# Side-chain replacements in a nanobody against RelE

The target is the bacterial mRNA-degrading endonuclease RelE.

Target sequence: MGMKYEILLTDTAREHYRGLDARGRSSVKKGLKDHLTYEPAKPSRSRIKRLRGMEHPEYRLRLDPYRIFYDVSGRTVVVLAIVPKNKTAKWLETYGVYFQWQNF

Starting nanobody, numbered sequentially along the chain: ELQLVESGGGLVQAGGSLTVSCAASGFSFRFYEVGWSRQAPGKERELVAAILYYGRINYADTVKGRFTISRDNAKNTLYLQMNSLKPEDTAMYYCAKVYYSDGVKESYWGQGTQVTVSG

Predicted structure:
Amino acid sequence: MGMKYEILLTDTAREHYRGLDARGRSSVKKGLKDHLTYEPAKPSRSRIKRLRGMEHPEYRLRLDPYRIFYDVSGRTVVVLAIVPKNKTAKWLETYGVYFQWQNF
Amino acid sequence: ELQLVESGGGLVQAGGSLTVSCAASGFSFRFYEVGWSRQAPGKERELVAAILYYGRINYADTVKGRFTISRDNAKNTLYLQMNSLKPEDTAMYYCAKVYYSDGVKESYWGQGTQVTVSG
Repeated sequence: MGMKYEILLTDTAREHYRGLDARGRSSVKKGLKDHLTYEPAKPSRSRIKRLRGMEHPEYRLRLDPYRIFYDVSGRTVVVLAIVPKNKTAKWLETYGVYFQWQNF
Repeated sequence: ELQLVESGGGLVQAGGSLTVSCAASGFSFRFYEVGWSRQAPGKERELVAAILYYGRINYADTVKGRFTISRDNAKNTLYLQMNSLKPEDTAMYYCAKVYYSDGVKESYWGQGTQVTVSG
């Protein structure tokens, strides 16, 4: 195992987490630990995707039916949101920070 | 222990300027969303300004163009610069941790600092 990352939830992500039912909370807690503790910036075919064109969030973790949006800052994973997959487009539109000068 | 301590309130003449400050301890500003709310006597508390994690800033329409929110993550300090103050800006001003859930909401706030605008 490589070096361990600290996982930190913003207040927004914490409130999203608290709003899940018990199964959702358990699934997300396990998924964060299993997938983001050691290689949070390493894209995978089905789990971790780097969001090209976005300054924030940098990454998405897929944990059906949820999507976890996060940044990696040094040795910390900063979880920005925990969103049902059917609400991800609206969340990214509202919260996402795009590279404006790179519209090409 | 999470603590938010406001300071810098006082009495100011209408048209004047004032900056209020908030010192945070027990958490790091750089990973959290913070803002200012206010409550005038007999009124509900209203969110005035907020800075989201990635730096997006929101203002209430009643203060847009007059108030500026900023933060210094190294000092764990939040600021609200208030210009062109009006008597209706008289209120207790609270530093708050905020979150987004169908709009920006508050999860925790400090004791407040009084701003009184006369004239």

All structures here are predicted, and the binding outcomes are computed from them rather than measured.

1. The first mutant carries Tyr53→Phe in CDR2 and Tyr100→Phe in CDR3. The starting nanobody, which serves as the first template, has no reliable placement on RelE, so neither tyrosine has known partners. Removing the two hydroxyls is predicted to diminish binding. The mutant's placement is also uncertain, leaving the cause open, and the template stays.

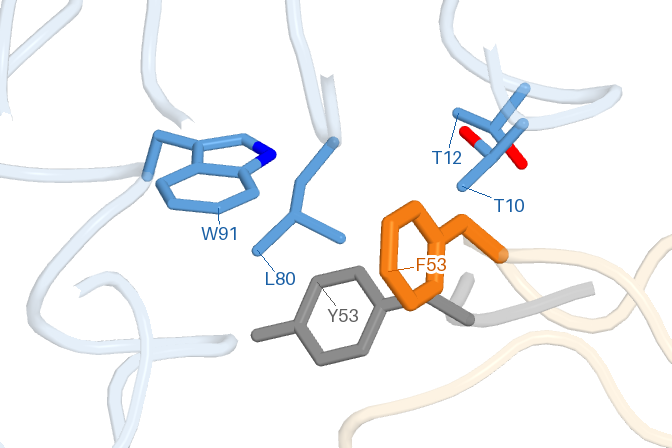
Tyr53→Phe near RelE Thr10, Thr12, Leu80 and Trp91, with the old binder laid onto the new pose (old side chain gray, new orange, target residues blue). In every panel, a dashed line is a polar contact in that particular model; some don't hold up in repeat predictions, and the text doesn't count them.

2. Val34→Met lengthens a CDR1 side chain whose contacts are likewise unknown. Predicted affinity rises, and this mutant becomes the template. The nanobody now has a defined position on RelE, although Met34 makes no consistent contact with it. The methionine may act indirectly, supporting the neighboring loop residues that do meet the target.

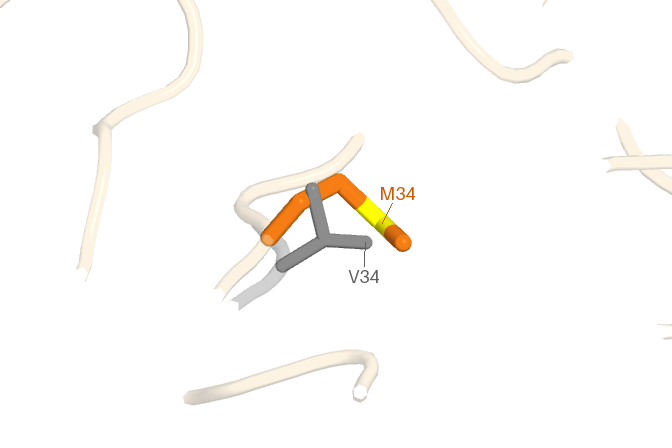
Val34→Met, with no RelE residue close enough to be drawn.

3. Ser28→Ala, Tyr53→Phe, Tyr54→Asn and Val104→Pro are made together. In the template, Ser28 grazes RelE Leu8, Tyr53 rests on RelE Leu80, and Val104 has no steady partner. Tyr54 lies against the target's His56 and Val97 and hydrogen-bonds to the backbone of its Tyr95. The combination is predicted to impair binding severely and is dropped. No reliable complex emerges. Asparagine lacks both the ring surface and the reach of Tyr54, a plausible cost, but the replacements cannot be judged separately.

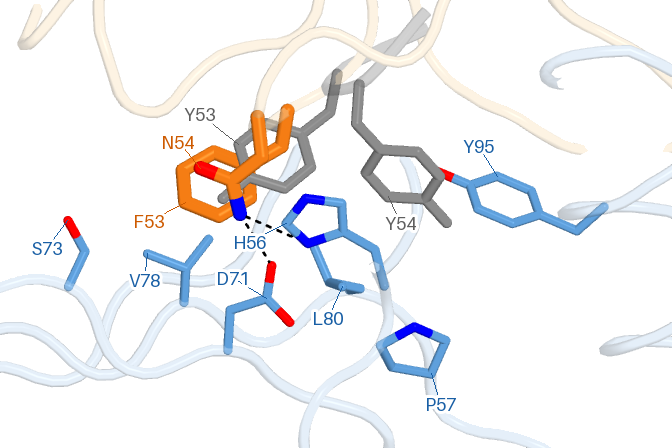
Tyr53→Phe and Tyr54→Asn, with RelE residues including His56, Leu80 and Tyr95.

4. Tyr53→Val removes the ring that meets RelE Leu80, while Ser107→Glu replaces a CDR3 serine that hydrogen-bonds to RelE Asp11. Predicted affinity falls sharply, so the template is kept. The mutant has no clear binding position. Valine may be too short to reach the leucine, and glutamate may be repelled by the aspartate.

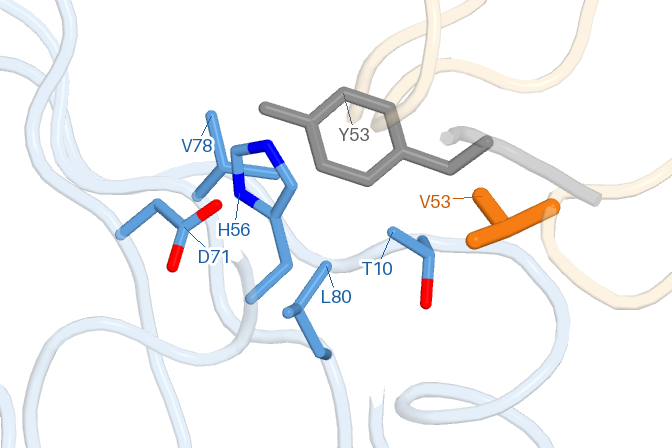
Tyr53→Val, with RelE Thr10, His56, Asp71, Val78 and Leu80.

5. Tyr99→Ser and Ser107→Arg both alter CDR3. The template's Tyr99 lies across Asp11, Thr12 and Glu15 on a RelE helix, and its Ser107 bonds to the same aspartate. The pair is expected to reduce affinity greatly and is set aside. The complex is too uncertain to show contacts. Although arginine complements the acidic helix in charge, it may be too bulky here, and serine cannot cover the helix as a ring does.

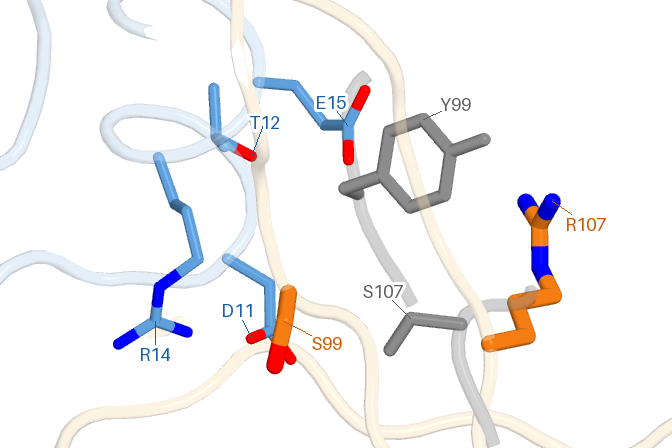
Tyr99→Ser and Ser107→Arg laid onto the template's pose, beside RelE Asp11, Thr12, Arg14 and Glu15.

6. Glu33→Asp shortens a CDR1 side chain that hydrogen-bonds to RelE Thr12. The replacement is predicted to be harmless, but it offers no clear gain and is not adopted. Asp33 only brushes the threonine, while the nanobody's Ser107 now packs against RelE Asp11. Either the lost bond contributes little or the new packing offsets it.

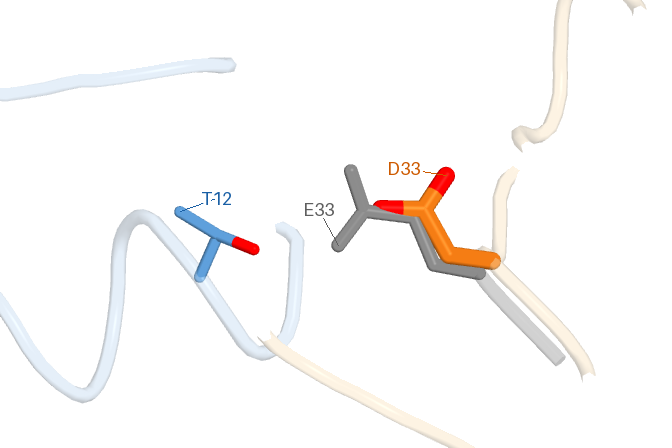
Glu33→Asp beside RelE Thr12.

7. This mutant combines Ser28→Gly, Tyr32→Trp, Tyr53→Thr and Arg56→Asn. Ser28 lightly touches RelE Leu8, Tyr32 covers RelE Leu8, Thr10 and Asp11, and Tyr53 meets RelE Leu80. Arg56 leans on RelE Thr94 and hydrogen-bonds to its backbone. The set is predicted to be very harmful, and the template stands. With no dependable model, several causes remain possible: tryptophan may crowd the junction of the target's strand and helix, while threonine and asparagine may fall short of the old partners.

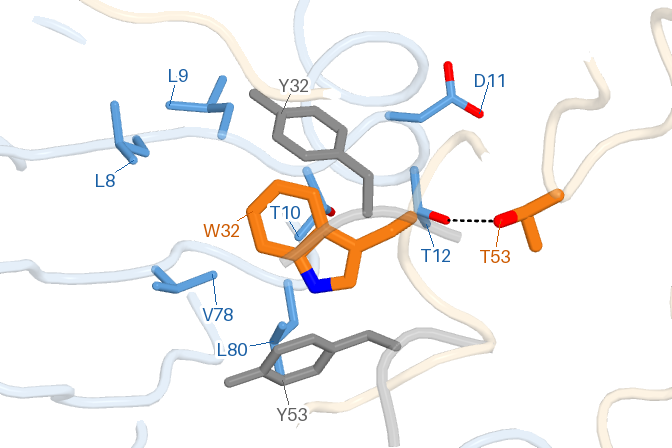
Tyr32→Trp and Tyr53→Thr, with RelE residues including Leu8, Thr10, Asp11 and Leu80.

8. Ser28→Thr, Arg30→Gln, Glu33→His and Tyr99→Asn span CDR1 and CDR3. Ser28 skims RelE Leu8, Arg30 hydrogen-bonds to RelE Ser73, Glu33 bonds to RelE Thr12, and Tyr99 covers the acidic helix. Predicted affinity falls steeply, and none of the replacements is kept. The nanobody can no longer be placed reliably. Loss of the Tyr99 ring is a suspect shared with mutant 5, though disturbed hydrogen bonds could also contribute.

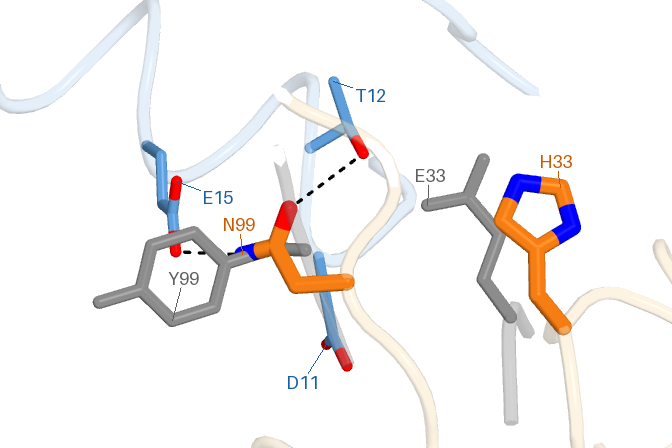
Tyr99→Asn and Glu33→His, with RelE Asp11, Thr12 and Glu15.

9. Val98→Ile adds one carbon to a CDR3 residue in marginal contact with RelE Asp11. It is predicted to diminish binding greatly, and the template retains valine. The mutant has no trustworthy placement, and so faint an original contact does not explain so large an effect.

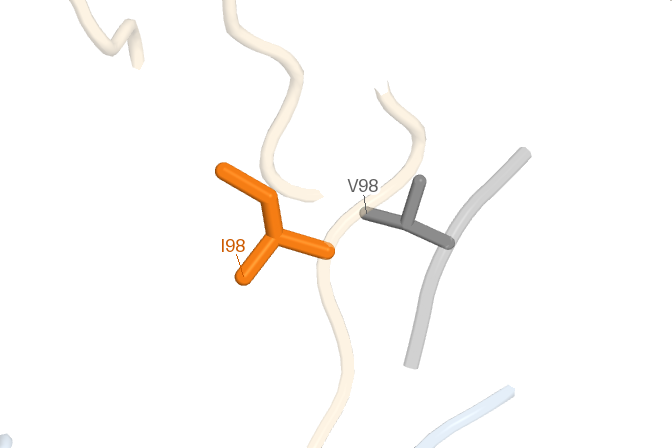
Val98→Ile, with no RelE residue near enough to show.

10. Glu33→Asp, Val98→Ile, Val104→Pro and Ser107→Asn come together. In the template, Glu33 bonds to RelE Thr12, Val104 has no regular partner, and RelE Asp11 is grazed by Val98 and hydrogen-bonded by Ser107. The combination is predicted to improve binding and becomes the template. The nanobody shifts on the target, and its Asn107 both bonds to and packs against RelE Asp11. Ile98 still grazes that residue, while Asp33 and Pro104 make no steady contact. An amide is a suitable hydrogen-bond donor for a carboxylate, but no mutant isolates its contribution. Ile98, predicted to be harmful alone, is accommodated here, so its effect appears to depend on its surroundings.

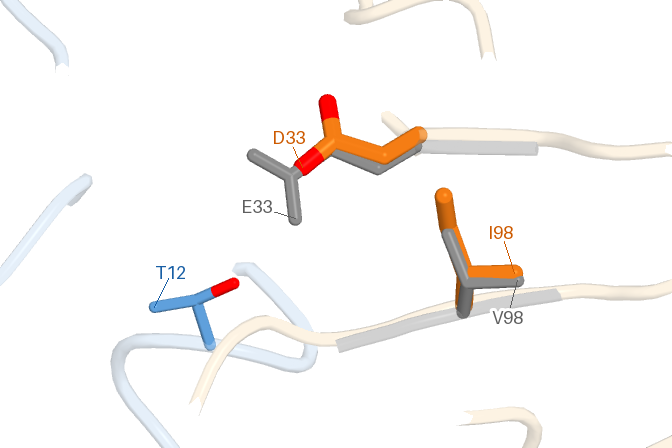
Glu33→Asp and Val98→Ile, with RelE Thr12.

11. Glu106→Val removes a charge from a CDR3 position with no consistent target contact. The replacement is expected to reduce affinity, and the template is unchanged. Val106 also lacks a steady partner, yet the nanobody moves. The contacts offer no explanation, although an altered loop shape is possible.

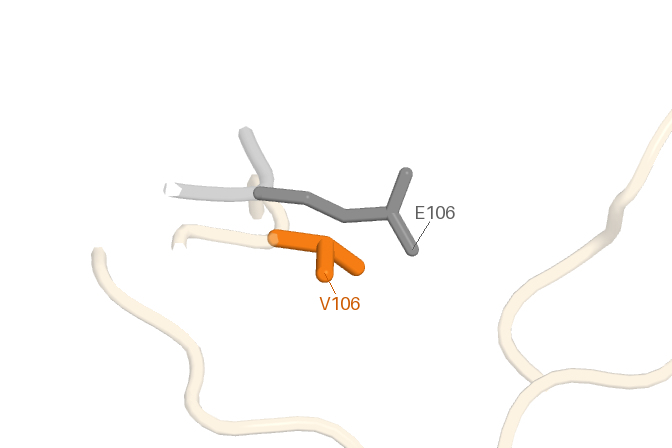
Glu106→Val, with no RelE residue within drawing distance.

12. Asn107→Tyr puts an aromatic ring in place of the amide that bonds to and rests against RelE Asp11. It is predicted to be strongly harmful, so asparagine stays. No convincing complex is modelled. Serine and asparagine both fit here, whereas mutants bearing glutamate, arginine or tyrosine fare poorly, which suggests limited room. Of those larger residues, only tyrosine is tested alone.

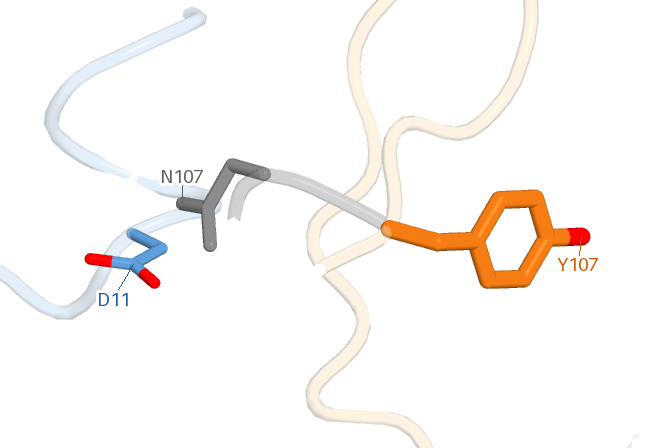
Asn107→Tyr beside RelE Asp11.

13. Ile57→Thr in CDR2 is paired with Glu106→Val in CDR3. Neither original residue touches RelE consistently. The pair is predicted to boost binding greatly, and the mutant becomes the template. The new side chains make no steady contact either, but the nanobody repositions: its Asp33 and Ala50 now pack against RelE Tyr98, and its framework Leu47 meets RelE Phe99. Closer engagement of this aromatic target loop probably accounts for the gain. Comparison with mutant 11 points to Thr57, acting either alone or in concert with Val106.

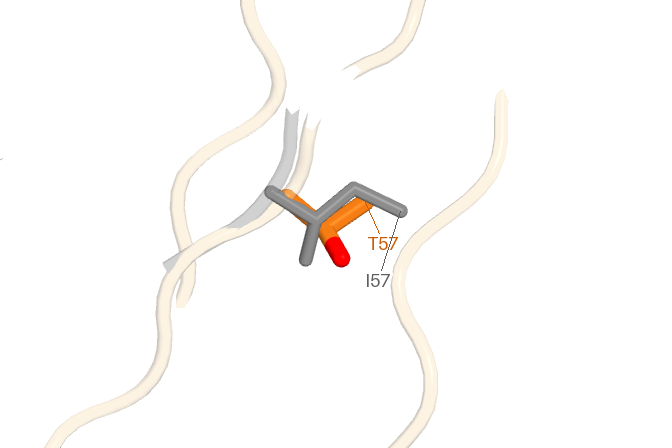
Ile57→Thr, with the old binder laid onto the new pose and no RelE residue close enough to be drawn.

14. Tyr53→Phe and Tyr99→Phe each remove a hydroxyl. In this template, Tyr53 lies against RelE Asp71 and Val78 and hydrogen-bonds to the aspartate. Tyr99 lies against RelE Asp11 and Glu15 and bonds to the glutamate. Predicted affinity falls a long way, and both tyrosines are retained. The mutant's position is unresolved. Phenylalanine keeps the ring but cannot donate a side-chain hydrogen bond to a carboxylate, so at least one hydroxyl probably matters.

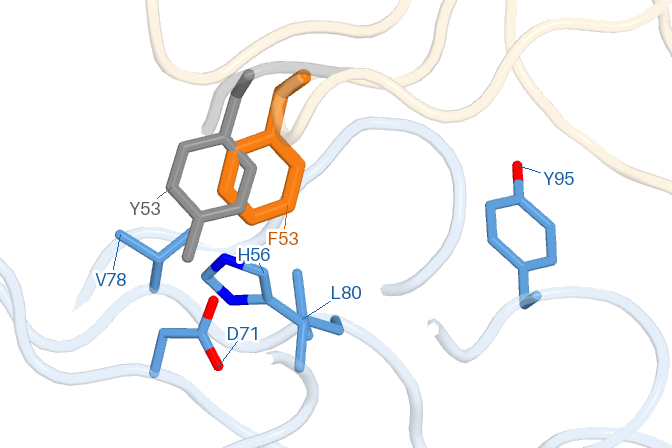
Tyr53→Phe, with RelE His56, Asp71, Val78, Leu80 and Tyr95.

15. Leu52→Phe enlarges a CDR2 residue seated against RelE Gly96 and Tyr98. The replacement is predicted to impair binding and is not kept. Phe52 contacts RelE Tyr95, Tyr98 and Phe99, but the packing gained in mutant 13 disappears. Instead, the nanobody's Leu47 meets RelE Trp101 and Phe104, and its Ala50 meets the same tryptophan. The larger ring seems to displace the target loop into a less favorable arrangement.

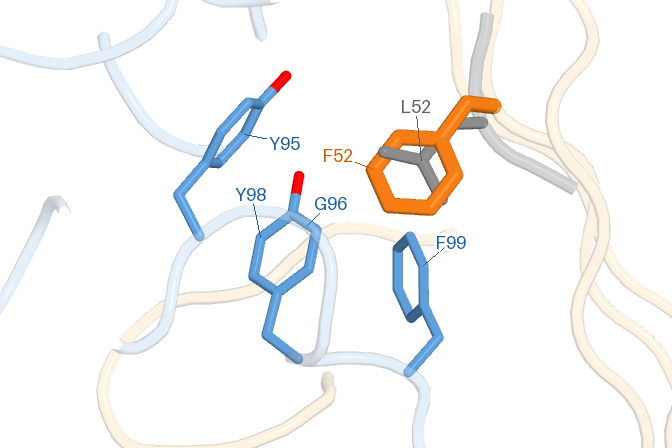
Leu52→Phe, with RelE Tyr95, Gly96, Tyr98 and Phe99.

16. Ser28→Gln accompanies Tyr53→Phe. Ser28 only just reaches RelE Leu8, while Tyr53 engages RelE Asp71 and Val78. The mutant is expected to reduce affinity markedly and is discarded. It has no reliable placement. As in mutant 14, the lost hydrogen bond to the aspartate is a likely cause, although the longer glutamine may also interfere.

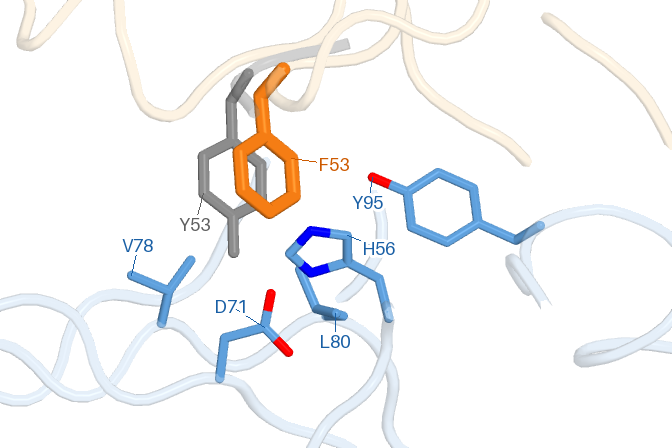
Tyr53→Phe, shown among RelE His56, Asp71, Val78, Leu80 and Tyr95.

Mutant 13 ranks highest in the series and is predicted to bind far better than the starting nanobody, with a confidently modelled interface. It carries Glu33→Asp, Val34→Met, Ile57→Thr, Val98→Ile, Val104→Pro, Glu106→Val and Ser107→Asn.

Final sequence: ELQLVESGGGLVQAGGSLTVSCAASGFSFRFYDMGWSRQAPGKERELVAAILYYGRTNYADTVKGRFTISRDNAKNTLYLQMNSLKPEDTAMYYCAKIYYSDGPKVNYWGQGTQVTVSG

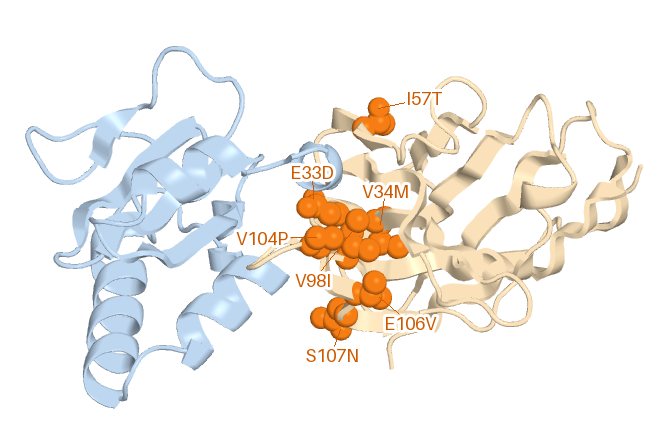
The whole final complex, with RelE pale blue, the nanobody pale orange and side chains that differ from the start as orange spheres.

The predictions favor a binder that covers three neighboring surfaces of RelE. The acidic helix suits rings and hydrogen-bond donors. There, the binder's Tyr99 and Ser101 bond to RelE Glu15, and its Tyr100 backbone bonds to RelE Thr12. Its Lys97 forms a salt bridge with RelE Asp11, against which its Tyr32 and compact Asn107 also pack. The target's strands suit aromatic side chains, with the binder's Phe31 over RelE Leu8, Thr76 and Val78, and its Tyr53 bonded to RelE Asp71. Nearby, its Tyr54 rests on RelE His56. The target loop bearing Tyr98 and Phe99 suits small and medium side chains: the binder's Leu47, Ala50, Leu52, Ala60, Ile98 and Pro104 supply nonpolar surface alongside the Tyr100 ring, while its Asp33 and Asn58 add hydrogen bonds.

The predictions also favor Met34, and Thr57 paired with Val106, although none of these binder residues contacts the target steadily. They disfavor phenylalanine at binder position 52 and bulky side chains at 107. Tyr53 and Tyr99 are best left intact, since every mutant that replaces either ranks lower, though neither is ever replaced alone. Ile98 and Val106 are disfavored as isolated replacements and are supported only in the combinations that carry them forward.